Mutations in a minibinder against FAD assembly factor SdhE

The target is FAD assembly factor SdhE from Hyphomicrobiales.

Target sequence: MPESILSASSLDTRRRRIAYRAWHRGIREMDLILGQYVDTHIISLGDGELDALEYIMSFEDRDLLTWFTGEVKTPDDVDTPIFKAILKHRETMDFV

Starting binder: ESIYDKVLKRMKRFLRLFLRKDSSLYKEAIRLVKKKMREVIRKHEEEGDDDDDEESKERLGRLLFQSSFLVALNFVIKVRKEKEANQ

This is the structural model for those sequences.
Amino acid sequence: MPESILSASSLDTRRRRIAYRAWHRGIREMDLILGQYVDTHIISLGDGELDALEYIMSFEDRDLLTWFTGEVKTPDDVDTPIFKAILKHRETMDFV
Amino acid sequence: ESIYDKVLKRMKRFLRLFLRKDSSLYKEAIRLVKKKMREVIRKHEEEGDDDDDEESKERLGRLLFQSSFLVALNFVIKVRKEKEANQ
């Protein structure tokens, strides 16, 4: 999914911004978790799902990691279907 | 410092955020990470990539990081889920 599927001509500005921000978080661990999910799913998400995704992406990477790993209980307003889908998506990732 | 050592050091830093240093869980996580990293290196060599080529070295580094991080992350998640199931 990292190649031509995300070409500029097929995505609107909002989705393109989300994809860019998912891959440019500042730490590689979060880039990988969020970016892989977004590359696979961004084209199929509806507006409400994009709202939830943008909300999740507004949090600091350290907080997100502690929630993804279960070290800290995820706040109810963050623990949404999108959050759970991002976490589950890692189960499908295989680089080798 | 080799790319293997750089990635392993970073995974140790990540694992220590969630697992007590030198615990049996930490040691198991490290063992799994090292196993995955060796598999990645072996496959990279079988594909004939030249380690002297800068692009090949960057590709190996990305694969090592990405594969080993997934192993580390999945392990930590599993430990937390098992801990919650036992409460």
């Amino acid at each position: 999914m990292p190649e031509s599927i995300l070409s500029a001509s097929s995505l609107d500005t909002r989705r393109r911004r989300i994809a860019y921000r998912a891959w440019h978080r500042g730490i590689r661990e979060m880039d990988l978790i969020l970016g892989q999910y977004v590359d696979t799913h961004i084209i199929s998400l509806g507006d409400g799902e994009l709202d939830a995704l943008e909300y999740i992406m507004s949090f600091e990477d350290r907080d997100l990691l502690t929630w993804f790993t279960g070290e800290v209980k995820t706040p109810d307003d963050v623990d949404t279907p999108i959050f759970k889908a991002i976490l589950k998506h890692r189960e499908t990732m295989d680089f080798v | 410092e080799s790319i293997y050592d750089k990635v392993l050091k970073r995974m140790k830093r990540f694992l220590r955020l969630f697992l007590r240093k030198d615990s049996s869980l930490y040691k198991e996580a490290i063992r799994l990470v090292k196993k995955k990293m060796r598999e990645v290196i072996r496959k990279h060599e079988e594909e004939g990539d030249d380690d002297d080529d800068e692009e090949s070295k960057e590709r190996l580094g990305r694969l090592l990081f990405q594969s080993s991080f997934l192993v580390a992350l999945n392990f930590v998640i599993k430990v937390r889920k098992e801990k919650e199931a036992n409460q």

The interfaces are computer models, and the effects on binding are predicted from them, not measured.

1. The first variant carries L73Y and R80K in binder helix 3. Leu73 rests against target Ile33, while Arg80 lies over target Gly70 and forms a salt bridge with Glu71. Predicted affinity decreases sharply from the starting design, which remains the parent. No reliable complex emerges; tyrosine may be too bulky, or lysine a poor substitute for arginine.

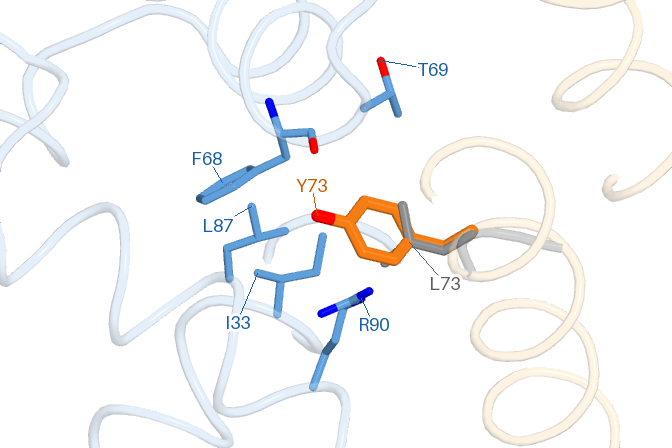
L73Y on the parent's pose near target Ile33, Phe68 and Arg90, with the old side chain gray, the new orange and target residues blue. These views use one predicted model apiece and draw its polar contacts as dashes; the text follows the consensus of the predictions, so the two can differ.

2. Q66R and I77V alter the same helix, where Gln66 touches target Leu32 and Phe95, and Ile77 meets target Arg90. This is a much poorer predicted binder, with no dependable placement. Charge beside hydrophobic residues and a shorter side chain at 77 could both cost packing.

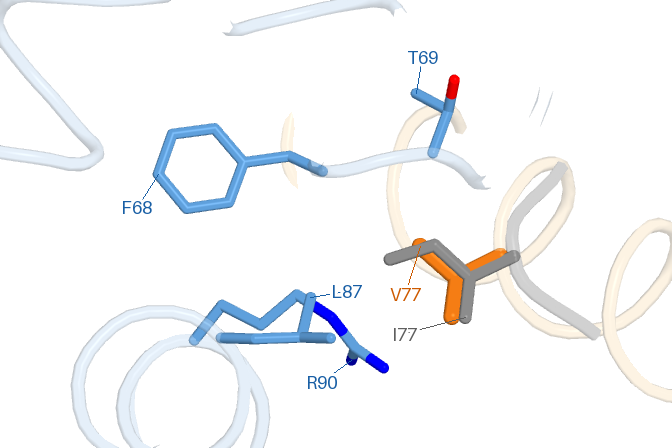
I77V beside target Phe68, Thr69, Leu87 and Arg90.

3. I77M changes that neighbor of target Arg90, while E84H replaces a helix 3 residue with no lasting contact. The pair is expected to hurt badly. The binding mode is unresolved, though flexible methionine may fit less well than branched isoleucine.

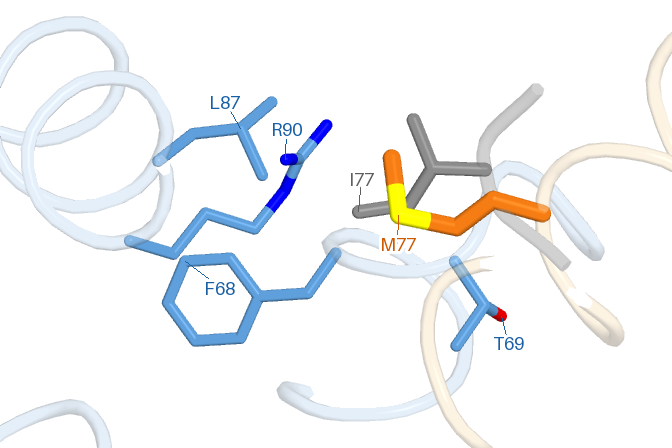
I77M with target Phe68, Thr69, Leu87 and Arg90.

4. This variant combines K43N in helix 2 with G61Y, F69V and I77M in helix 3. On the target, Lys43 contacts Val96, Gly61 grazes Arg28, Phe69 covers Glu29 and Ile33, and Ile77 meets Arg90. Predicted affinity decreases steeply, and no credible complex forms. Trimming Phe69 is one plausible cause among several.

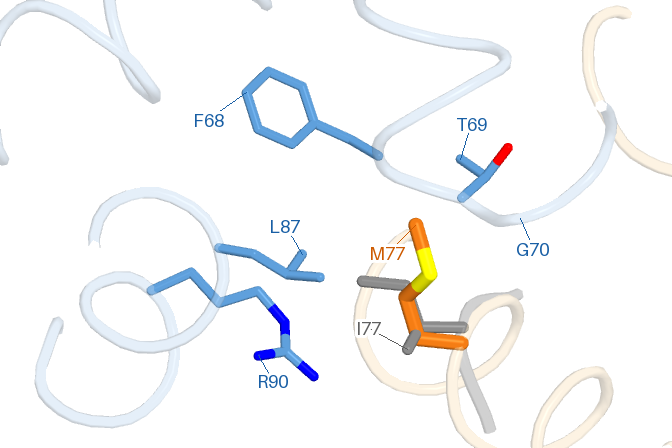
I77M overlaid on the parent's pose, near target Thr69, Leu87 and Arg90.

5. F14L in helix 1 accompanies F65D, L70M and L73Y in helix 3. On the target, Phe14 brushes Leu65, Phe65 lies against Arg28 and Glu29, Leu70 against Met93 and Phe95, and Leu73 against Ile33. The set is expected to reduce affinity greatly. The pose is uncertain, but Asp65 would trade aromatic packing for a negative charge near target Glu29.

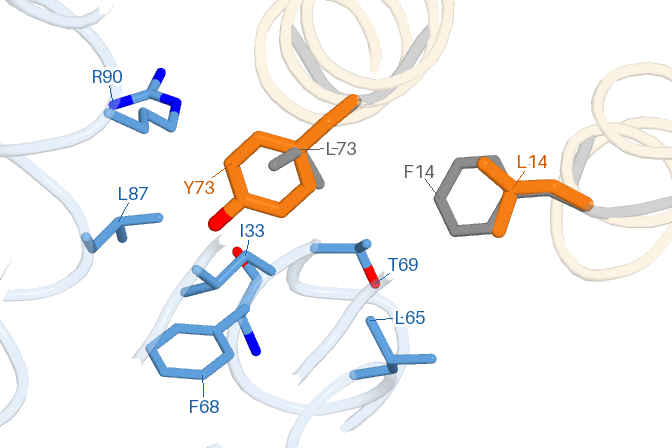
L73Y and F14L on the parent's pose, with target Ile33, Leu65 and Phe68.

6. L19R in a loop and M37I in helix 2, neither at a steady contact, join Q66R and L70K, where the old residues together cover target Leu32, Met93 and Phe95. The result is a far poorer predicted binder that cannot be placed reliably. Two new positive charges probably suit this hydrophobic patch badly.

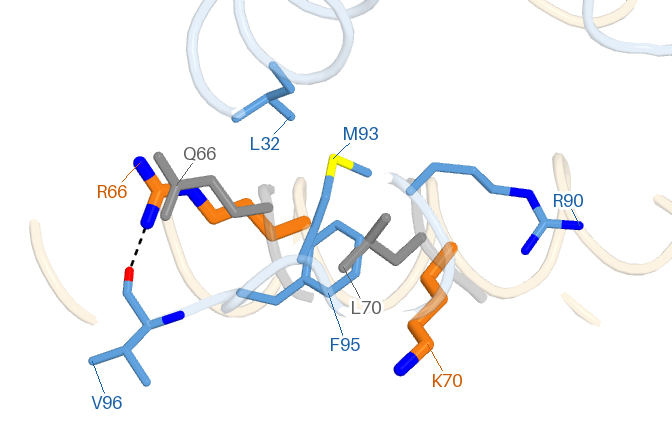
L70K and Q66R near target Leu32, Met93 and Phe95.

7. G61E and F65Y change helix 3 where Gly61 skims target Arg28 and Phe65 leans on target Arg28 and Glu29. Predicted affinity decreases. Tyr65 retains the Arg28 contact and hydrogen-bonds to Glu29, while Glu61 finds no steady partner. The new bond may not repay the cost of desolvating the hydroxyl.

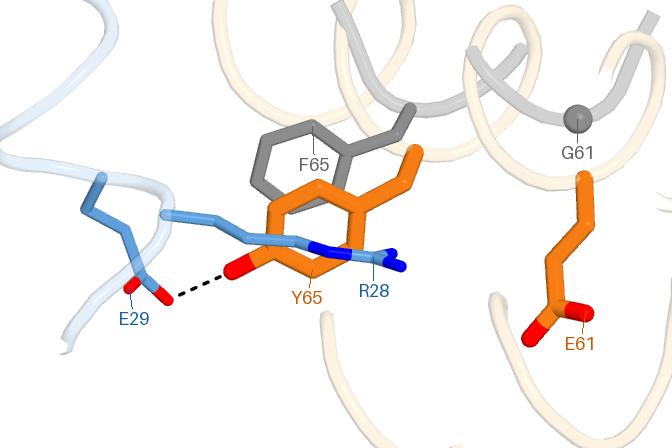
F65Y and G61E opposite target Arg28 and Glu29.

8. N74S and I77V shorten two helix 3 neighbors of target Arg90: Asn74 hydrogen-bonds to it and Ile77 sits against it. Together they are expected to hurt severely. No trustworthy pose results, perhaps because the smaller side chains fall short of the target.

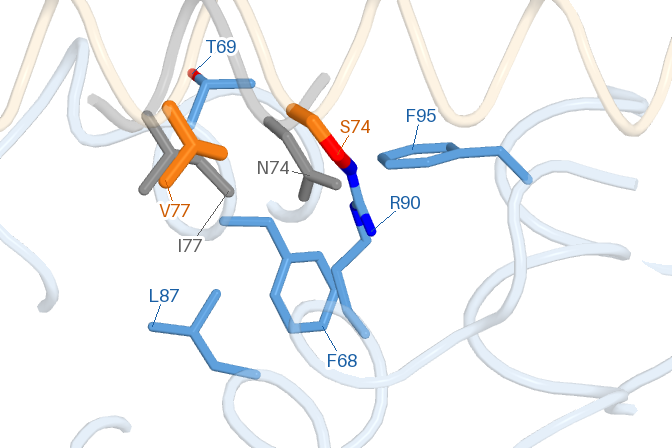
I77V and N74S near target Thr69, Leu87 and Arg90.

9. R62Y, S67L, V76Q and I77D all lie in helix 3. Arg62 lightly touches target Arg28, and Ser67 target Phe95 and Val96; Val76 and Ile77 rest on target Thr69 and Arg90, respectively. Predicted affinity decreases greatly, leaving no well-defined complex. Polar groups at 76 and 77 probably sacrifice hydrophobic packing, whatever attraction the aspartate has for Arg90.

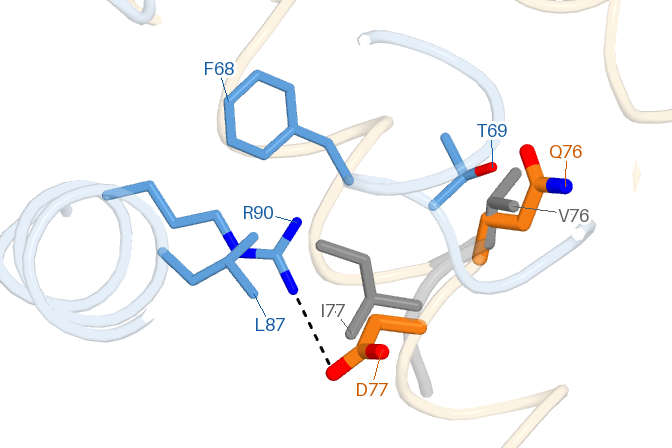
I77D and V76Q facing target Phe68, Thr69, Leu87 and Arg90.

10. L25A shortens a helix 2 residue with no steady contact, and L70Y replaces the leucine against target Met93 and Phe95. Predicted affinity increases, and this variant becomes the parent. On the target, Tyr70 hydrogen-bonds to Gln36 and the Leu32 backbone, and lies against Gln36, Arg90 and Met93. Binder Phe18 also gains contact with target Leu65. A ring tipped with a hydroxyl seems suited to this partly polar site, though L25A may contribute.

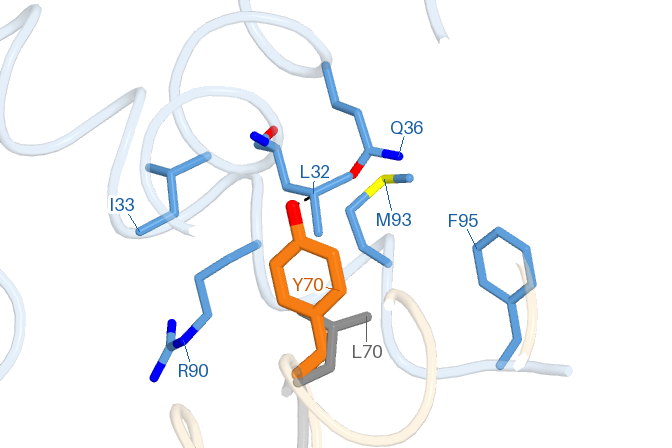
L70Y among target Leu32, Gln36, Arg90 and Met93.

11. I3L in helix 1 and V71A in helix 3, both off the interface, come with N74D and R80Q. Asn74 hydrogen-bonds to target Arg90, and Arg80 pairs with target Glu71. The combination is expected to enhance affinity, and all four mutations carry forward. Asp74 makes a salt bridge with Arg90, while Gln80 lies along target Thr69, Gly70 and Glu71. Binder Lys36 pairs with target Asp94, and Lys36 and Lys43 bond to the target backbone at Val96 and Phe95. These gains plausibly outweigh the lost salt bridge at 80.

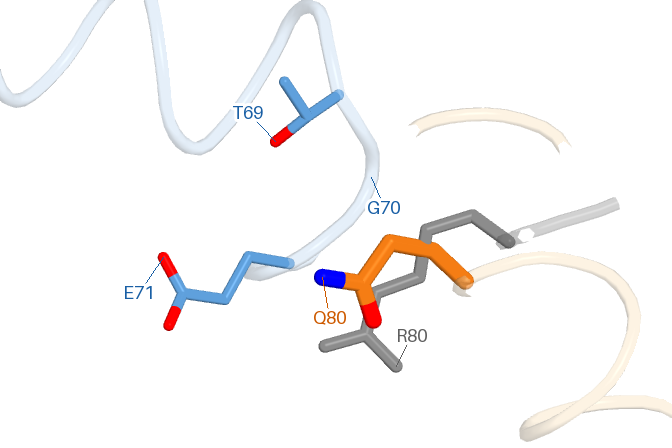
R80Q alongside target Thr69, Gly70 and Glu71.

12. F18E and G61W replace helix 1's Phe18, which spans target Leu65, Thr69 and Glu71, and the glycine grazing target Arg28. This is a much poorer predicted binder than the parent. Trp61 settles against Arg28, but Glu18 loses the ring's contacts and approaches Glu71. Lost packing and charge repulsion are likely reasons.

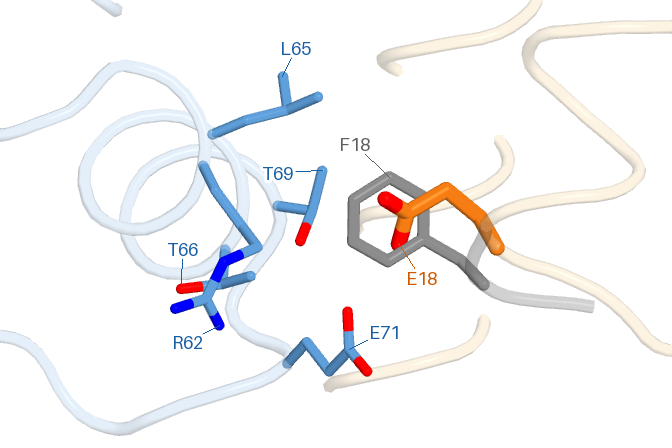
F18E near target Leu65, Thr69 and Glu71.

13. E39N changes a helix 2 contact with target Val96, and F69N removes the ring over target Glu29 and Ile33. Predicted affinity decreases sharply, and the binder has no convincing placement. As with valine earlier, a small side chain at 69 may leave Ile33 uncovered, although neither mutation is tested alone.

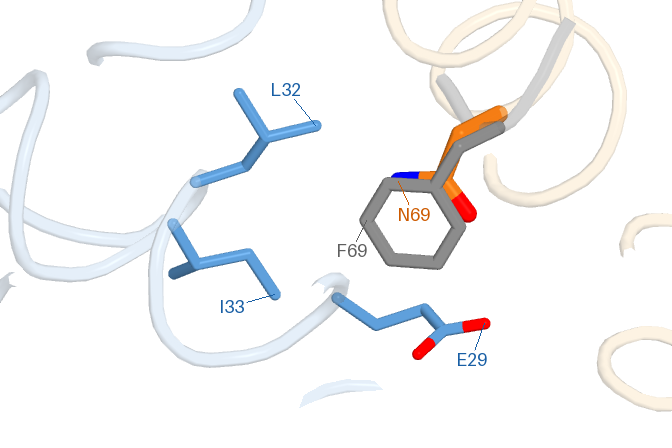
F69N on the parent's pose, with target Glu29, Leu32 and Ile33.

14. L17R replaces a helix 1 leucine that skims target Arg62 and Glu71, and E39Q neutralizes the glutamate against target Val96. The variant is a better predicted binder and becomes the parent. Arg17 only brushes target Leu65, Gln39 keeps the Val96 contact, and binder Lys36 loses its salt bridge. The contacts do not explain the gain.

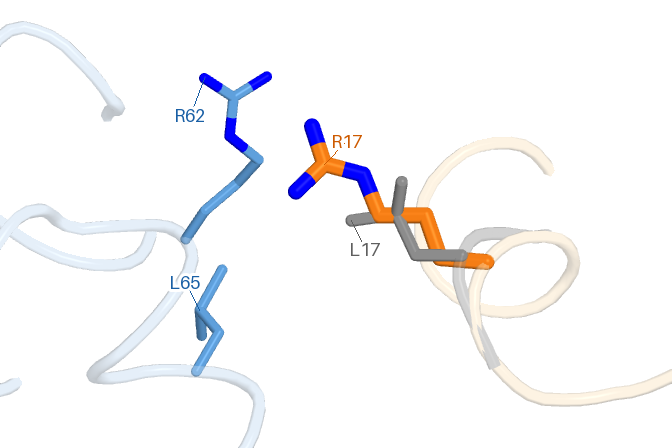
L17R near target Arg62 and Leu65.

15. Q39E and Q80R restore two starting residues, where Gln39 touches target Val96 and Gln80 target Thr69, Gly70 and Glu71. They are expected to reduce affinity substantially. Glu39 scarcely reaches Val96, Arg80 touches only Glu71 without a salt bridge, and binder Lys36 and Lys43 lose their bonds to the target backbone. Both regions appear to loosen.

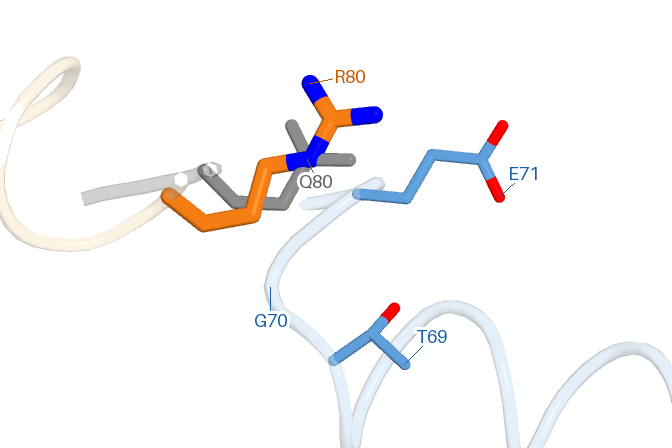
Q80R beside target Thr69, Gly70 and Glu71.

16. Y70L and I77V shrink two helix 3 residues. In the parent, Tyr70 bonds to target Gln36 and contacts Arg90 and Met93, while Ile77 rests on target Thr69 and Leu87. Predicted affinity decreases greatly. Leu70 touches target Leu32 and Met93 but cannot make the hydrogen bond, and Val77 makes only glancing contacts. Lost reach at either position could be responsible.

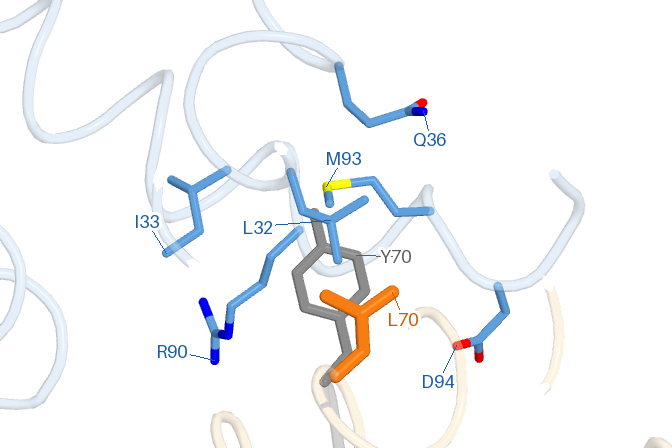
Y70L among target Leu32, Gln36, Arg90 and Met93.

17. V40I enlarges a helix 2 contact with target Phe95. Q66V replaces a glutamine that now hydrogen-bonds to target Gln36 and the Met93 backbone, besides touching Leu32. The pair is expected to hurt considerably. Ile40 shifts to target Val96, Val66 keeps only Leu32, and binder Lys36 and Gln39 release Val96. Lost hydrogen bonds and a displaced target tail may both contribute.

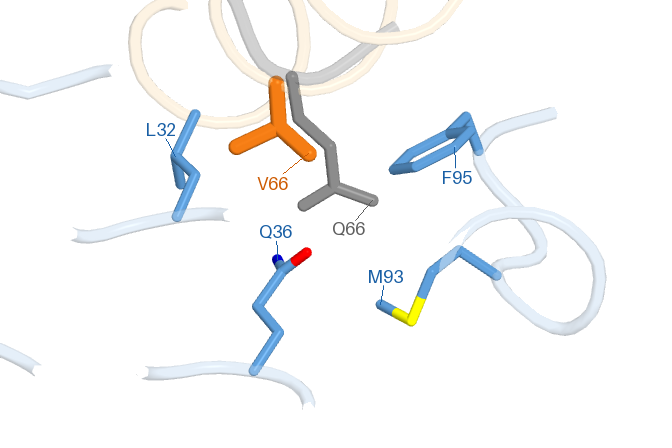
Q66V near target Leu32, Gln36, Met93 and Phe95.

The best design is variant 14, a far better predicted binder than the start, carrying I3L, L17R, L25A, E39Q, L70Y, V71A, N74D and R80Q.

Final binder: ESLYDKVLKRMKRFLRRFLRKDSSAYKEAIRLVKKKMRQVIRKHEEEGDDDDDEESKERLGRLLFQSSFYAALDFVIKVQKEKEANQ

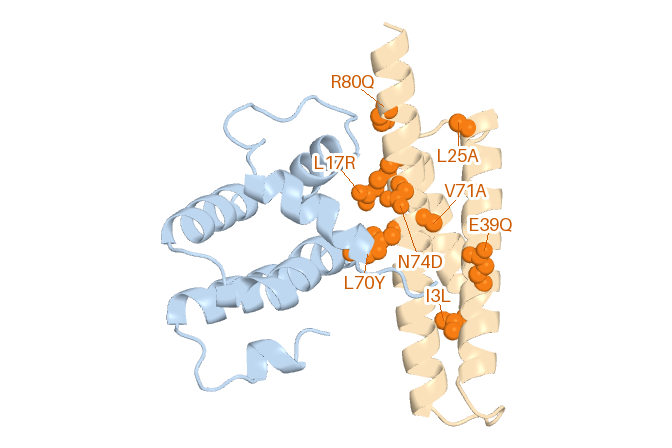
The final complex, with the target pale blue, the binder pale orange and side chains changed from the start as orange spheres.

The predictions favor an interface built on binder helix 3. Phe65 and Phe69 cover target Arg28, Glu29, Leu32 and Ile33; Gln66 and Tyr70 combine packing with hydrogen bonds to target Gln36; and acidic Asp74 pairs with target Arg90. Hydrophobic Val76 and Ile77, neutral Gln80 and helix 1's aromatic Phe18 surround target Thr69, while binder Arg10 pairs with target Glu29. From helix 2, Lys36, Gln39, Val40 and Lys43 hold target Phe95 and Val96 through packing and backbone hydrogen bonds.

Because mutations always come in groups, individual preferences remain inferences. The predictions argue against shrinking binder Phe69, replacing Ile77 or Gln66, and introducing tyrosine at 73, lysine at 70, or an acid at 18 or 65, next to the target's glutamates.